Side-chain recognition between a minibinder and holo-[acyl-carrier-protein] synthase

A phenylalanine carried on a loop marks one side of the binding site on holo-[acyl-carrier-protein] synthase from a Pseudomonadota bacterium. Beside it lies a nonpolar helical surface bordered by lysines and arginines. A 68-residue minibinder was edited against this site. All structures and binding effects described here were computed, and none was measured.

Target sequence: MIIGLGIDLVKINRIKAVLDKYGDRFLRKIFTEEEITKKNVYEISGKFAVKESFVKALGTGFSKNVFFKDVIVLNNQAGKPYVVLSEKIIKNFNLQNLNVHVSISHDGDYAIAMTILERV

Starting binder: SNEEIREIVRLALEGKIDLPRSVARRVLRVVFDSQGIDVDDEDIDFFADLLMGTDELKDYLRDFYENN

Backbone model:
Amino acid sequence: MIIGLGIDLVKINRIKAVLDKYGDRFLRKIFTEEEITKKNVYEISGKFAVKESFVKALGTGFSKNVFFKDVIVLNNQAGKPYVVLSEKIIKNFNLQNLNVHVSISHDGDYAIAMTILERV
Amino acid sequence: SNEEIREIVRLALEGKIDLPRSVARRVLRVVFDSQGIDVDDEDIDFFADLLMGTDELKDYLRDFYENN
């Protein structure tokens, strides 16, 4: 059963400006060490959009008990993005039996991500 | 004062004013402290610049308004 859908559009130049100004602080505060391998603005923008789209799909926002590192965006061997959730939010939101489907696309000035939450 | 900050947040959430950056910083500090998220002043500057004008900042504004 689909229990949530989120979409997020990220302007890549906004991410680039913040990355240029704050450098490694951006990476350390938003991402785990495993998430960003190429450190280019396209990878960063796309994975940031996934985190935002996930939180929209969940319906909580980032406010109380969901923070950026609670939604970990990795790539499988084929290069497809997938999400790993922290134990904290799995317990807090009862997400043990959840399939998380994500997709990223880039076009020109934007990255877009979609998240579908499916309870098994 | 917290009352003045709450009123500015309300007006910004209603779309009646642009949120001042100084208020965004104050809101993020209060909300992150309440969540136990350890941040210094440069972290707050970073999050303010990252989140200004986003739906995510609005989520933090609502949390602040409801709990302060």

In the starting model, the binder's third helix set F46, F47 and L50 against a target patch that included V18, F26, I30, F48 and the loop phenylalanine, F67. Binder D40, E42, D43 and D49 formed salt bridges along the target's basic rim of K21, R25 and K29. The fourth helix lay against target E52, K56 and the loop from G61 to S63.

1. The edit E42L, in the binder's third helix, left the modelled interface about as good as at the start. Glutamate had rested against target R25 and formed a salt bridge with it. Leucine gave up the charge pair but touched both R25 and Y22, so nonpolar contact may have offset the loss. The starting design was retained.

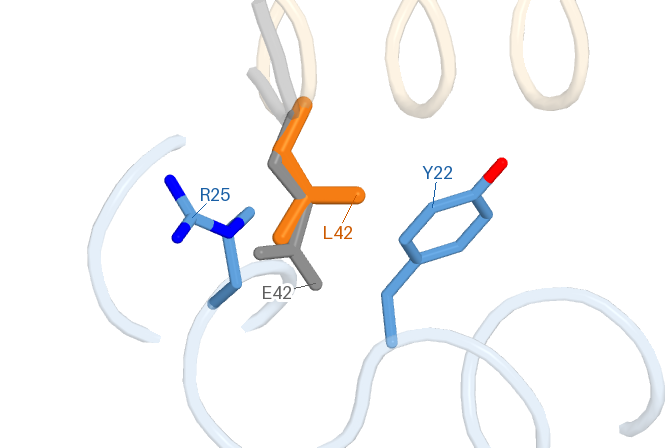
E42L beside target Y22 and R25, with the old side chain in gray, the new one in orange and target residues in blue. Here and below, any dashes link polar atoms that lie close in one sampled model; the text follows the consensus of the predictions, so the two can differ.

2. With L51P, also in the third helix, the mutant was a far poorer predicted binder. Leucine had only grazed target F68, and the mutant could not be placed reliably on the target. Proline lacks an amide hydrogen and restricts the backbone, so it probably disturbed the helix next to binder L50. The edit was dropped.

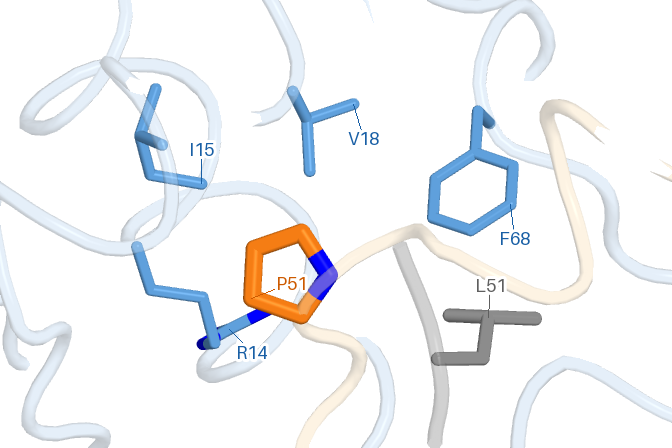
L51P laid onto the earlier design's pose, with target R14, I15, V18 and F68.

3. F46M improved the modelled interface. From the third helix, phenylalanine had contacted target V18, Y22, F26, K29 and I30. Methionine kept Y22, F26 and K29 and added R25, while a like-charge approach between binder R21 and target K21 disappeared. A flexible, unbranched nonpolar chain may fit between these rings and long basic side chains more easily than a rigid ring does. This mutant became the best design so far.

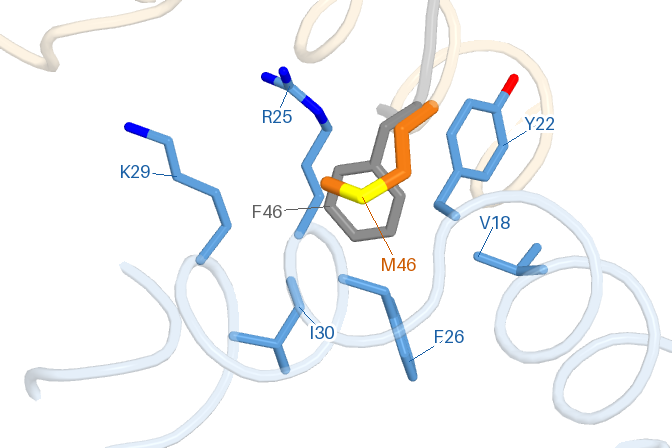
F46M among target V18, Y22, R25, F26, K29 and I30.

4. E56T and D63A, both in the fourth helix, together gave a better predicted binder. Binder E56 had held its negative charge near target D8 and E52, whereas threonine hydrogen-bonded to E52 and lay against target F62. Alanine kept little of the aspartate's contact with target S63. Elsewhere, binder D55 regained a salt bridge to target K56. Relief of repulsion was a plausible cause, although this mutant alone could not separate the edits. Both were carried forward with F46M.

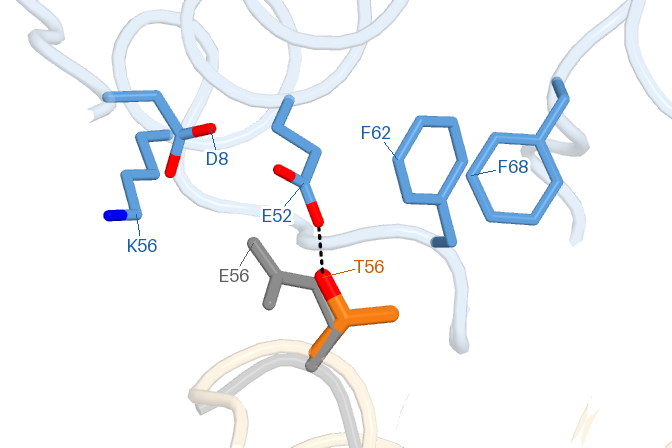
E56T with target D8, E52, K56, F62 and F68.

5. When E42Q and M46E were made in the third helix, the modelled interface deteriorated sharply. Glutamine stayed against target Y22 and R25 without a salt bridge. The new E46 paired with R25 but lacked methionine's contacts with target V18 and K29. Placing a carboxylate beside target F26 probably cost more than the pairing returned, though either edit could have contributed. Neither was kept.

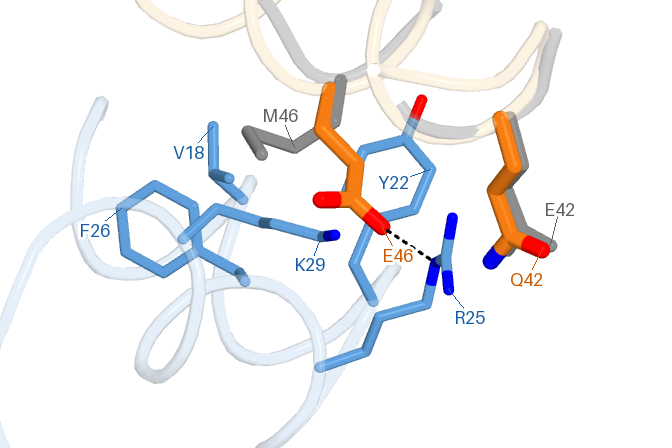
M46E and E42Q with target V18, Y22, R25, F26 and K29.

6. V39M with E42L made no appreciable difference to predicted binding. In the loop before the binder's third helix, valine had scarcely reached target K29, while methionine lay against both K29 and F67. Leucine kept contact with target Y22 and R25 but lost the salt bridge. The exchange brought no net advantage and was not adopted.

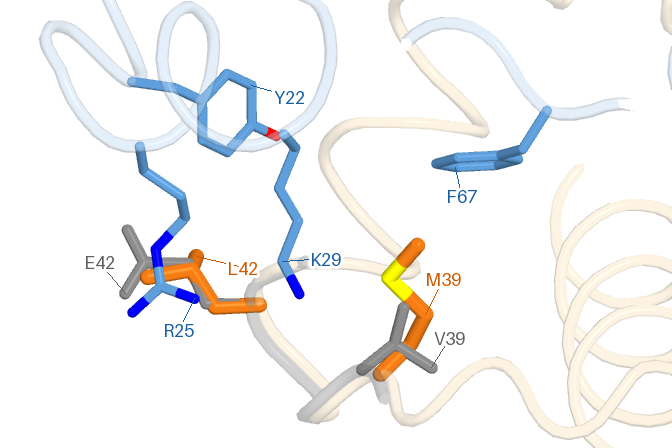
E42L and V39M with target Y22, R25, K29 and F67.

7. The loop edits I37Q and V39M produced a predicted binder comparable to the best design so far. Glutamine touched target F67 as isoleucine had, and methionine again reached target K29 and F67. This side of the ring may be exposed enough to accept a polar neighbour. Both edits were set aside.

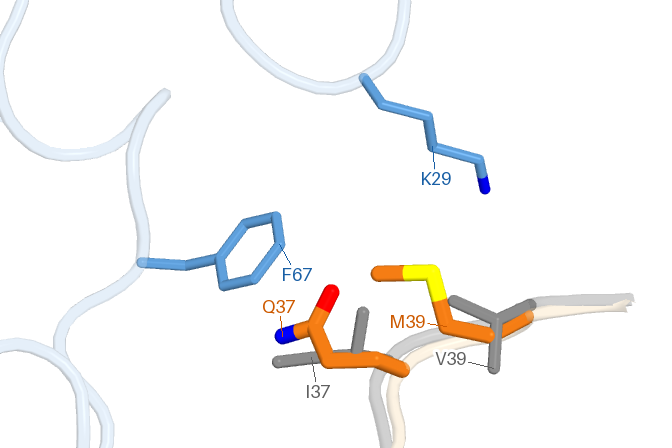
V39M and I37Q beside target K29 and F67.

8. After I5V, in the first helix, the modelled interface was neither better nor worse. Neither side chain made lasting contact with the target, which was consistent with the loss of a methyl group mattering little there. Isoleucine was retained.

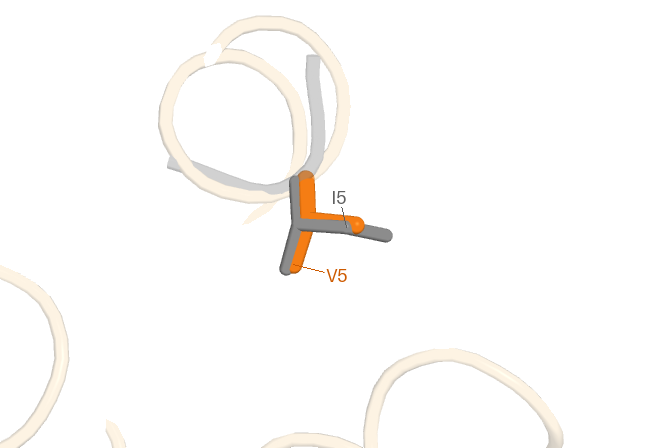
I5V, with no target residue near enough to draw.

9. Combining E42L with the fourth-helix edit L57M left predicted binding essentially level. Leucine 42 kept contact with target R25 but lost the salt bridge and target Y22, and position 57 had no steady target partner in either form. Binder Q35 moved its hydrogen bond from the backbone of target S63 to that of K64, without evident benefit. The pair was not kept.

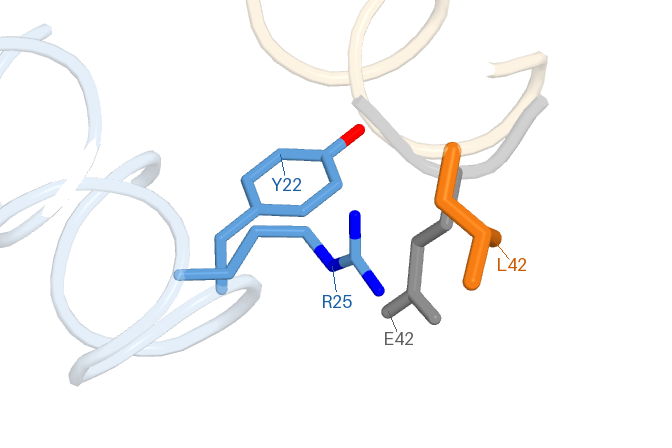
E42L next to target Y22 and R25.

10. A63D restored the original aspartate in the fourth helix, and the modelled interface held steady. Aspartate settled against target S63, which alanine had only brushed. Since this reversal left T56 in place, it pointed to E56T as the source of the improvement in mutant 4. Alanine stayed in the design.

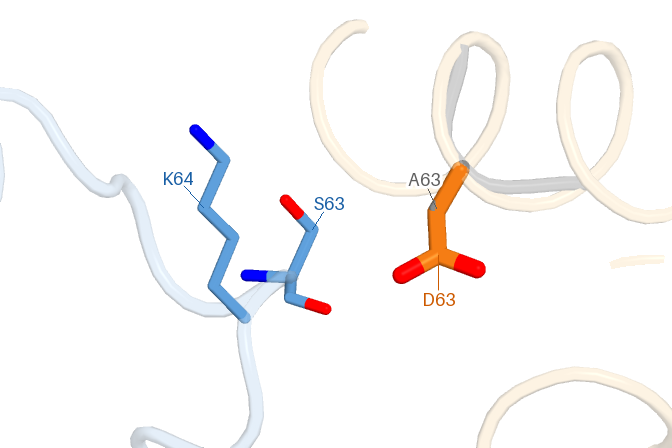
A63D beside target S63 and K64.

11. E42L, now made alone on the best design so far, was neutral for predicted binding. Leucine remained against target R25, losing the salt bridge and the contact with target Y22. The bridge appeared dispensable, perhaps because binder D40 and D43 also paired with that arginine. Glutamate was retained.

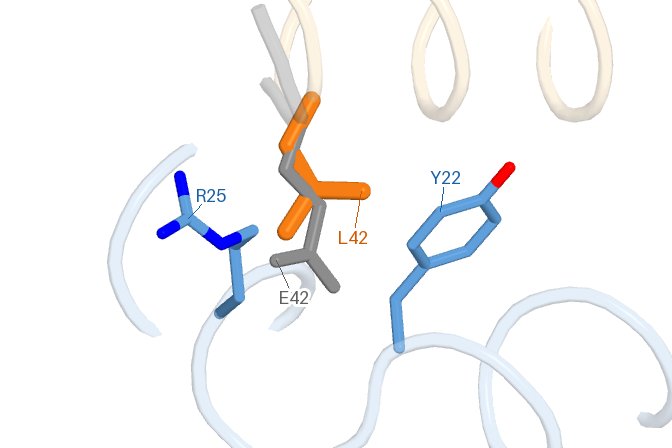
E42L with target Y22 and R25.

12. V31S in the second helix and V39M in the following loop yielded an equivalent predicted binder. Position 31 had no persistent target contact as valine or serine. Methionine once more extended to target K29 and F67, but none of the mutants containing it had turned that added contact into an advantage. Neither edit was carried forward.

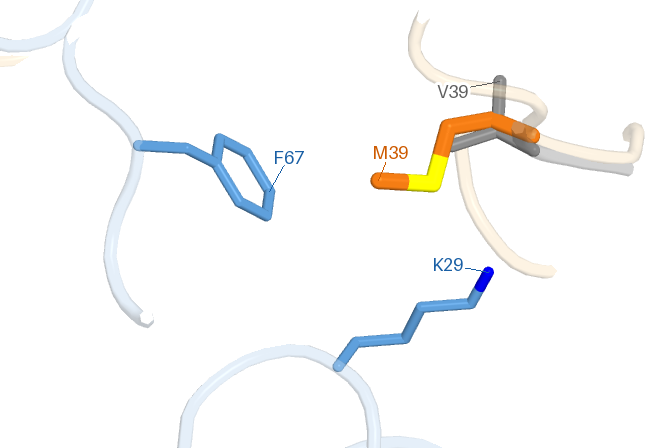
V39M near target K29 and F67.

13. The third-helix edits M46I and D49Q made a poorer predicted binder. Isoleucine touched target Y22, R25 and F26 but missed V18 and K29. Glutamine reached target V18 while losing the aspartate's salt bridge to target K21 and its hydrogen bond to Y22. The backbone of binder D45 also lost its bond to that tyrosine. A branched side chain in the helix, the loss of these polar links, or both could have been responsible. The mutant was discarded.

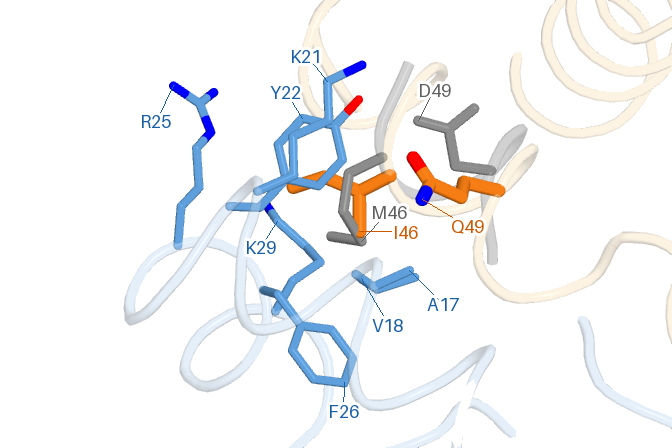
M46I and D49Q with target V18, K21, Y22, R25, F26 and K29.

14. With L50Q, the modelled interface deteriorated. Leucine had projected from the third helix into a cluster of target V18, F26, I30 and F48. Glutamine kept only F48 of these and lay against target R14, with a backbone hydrogen bond to it. The amide was probably a poor substitute for hydrocarbon in so nonpolar a pocket, and leucine was kept.

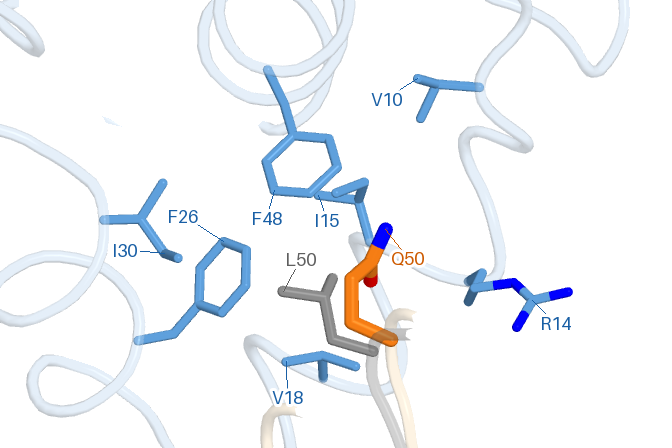
L50Q among target R14, V18, F26, I30 and F48.

15. R25E, in the binder's second helix, had little effect on predicted binding. Although the edit reversed a charge, neither residue engaged the target steadily. Extra negative charge away from the basic rim seemed to offer nothing, and the edit was not adopted.

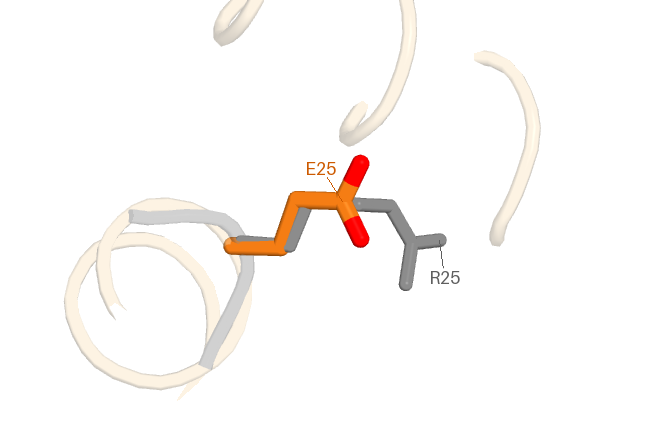
The binder edit R25E, with no target residue close enough to show.

16. F32E in the second helix and F47I in the third gave a much poorer predicted binder. Glutamate still touched target F67, as F32 had. Binder F47 had spanned target K29, I30, F67 and F68, whereas isoleucine held no stable target contact. Losing that aromatic reach was a likely cause, but the new charge beside F67 could also have mattered. Both phenylalanines were retained.

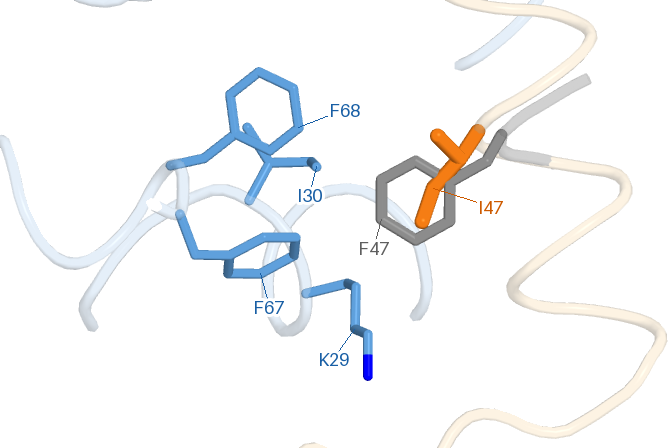
F47I with target K29, I30, F67 and F68.

17. On pairing E42L with L50D, the modelled interface deteriorated greatly. Leucine 42 lost the salt bridge to target R25, a change that had been neutral alone, which implicated L50D. Aspartate formed a salt bridge with target R14 but lost target I30 and remained against V18, F26 and F48. The ion pair probably could not repay the cost of stripping water from a carboxylate there. The edits were rejected.

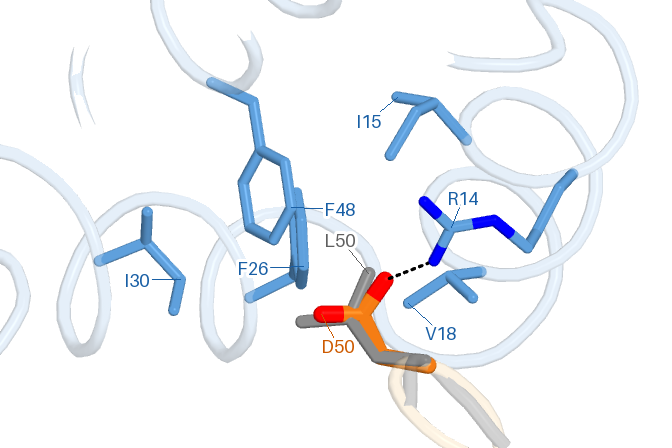
L50D among target R14, I15, V18, F26, I30 and F48.

18. D33E, in the second helix, left the modelled interface much as it was. The edit lengthened the side chain while preserving its charge, and neither acid had a regular partner on the target. Aspartate was retained.

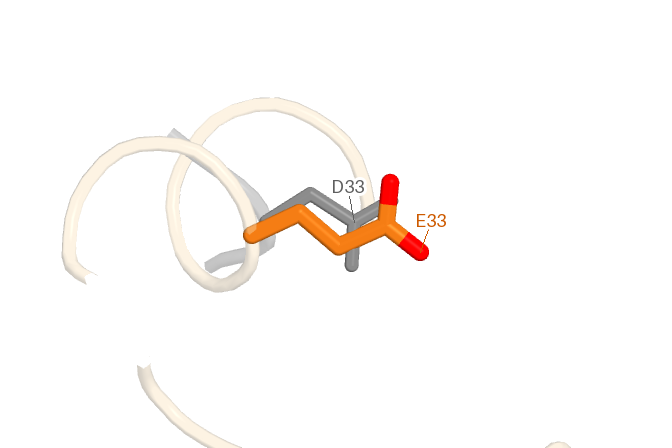
D33E, with no target residue within drawing range.

The best design overall was mutant 4, carrying F46M, E56T and D63A. It was a far better predicted binder than the starting design, and its interface was modelled with confidence.

Final binder: SNEEIREIVRLALEGKIDLPRSVARRVLRVVFDSQGIDVDDEDIDMFADLLMGTDTLKDYLRAFYENN

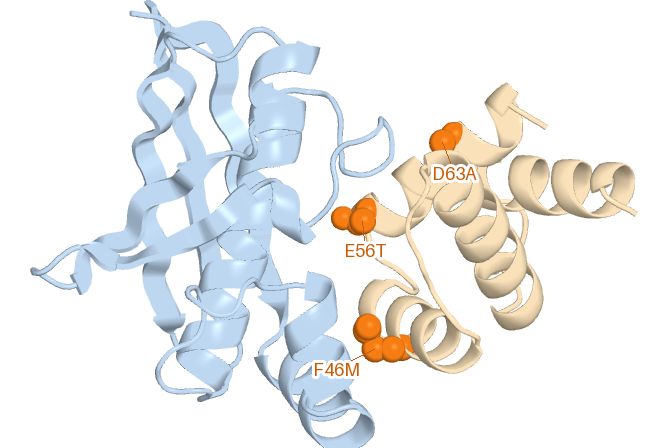
The final complex, with the target in pale blue, the binder in pale orange and side chains that differ from the start as orange spheres.

Against this target, the predictions favored a nonpolar centre on the binder's third helix. Position 46 did best with flexible methionine against target Y22 and F26, and position 50 with leucine in the pocket of target V18, F26, I30 and F48. An aromatic ring at 47, reaching target F67 and F68, also appeared important, as did an aspartate at 49 linking target K21 and Y22, although each was changed only alongside another edit. At binder position 56, small neutral threonine was favored over glutamate near target D8 and E52.

The predictions disfavored an amide or acid at binder position 50, proline at 51 and, less certainly, glutamate or isoleucine at 46. The salt bridge at 42 and the contact at 63 were dispensable, and neither added loop contact at 39 nor edits away from the interface brought a predicted gain.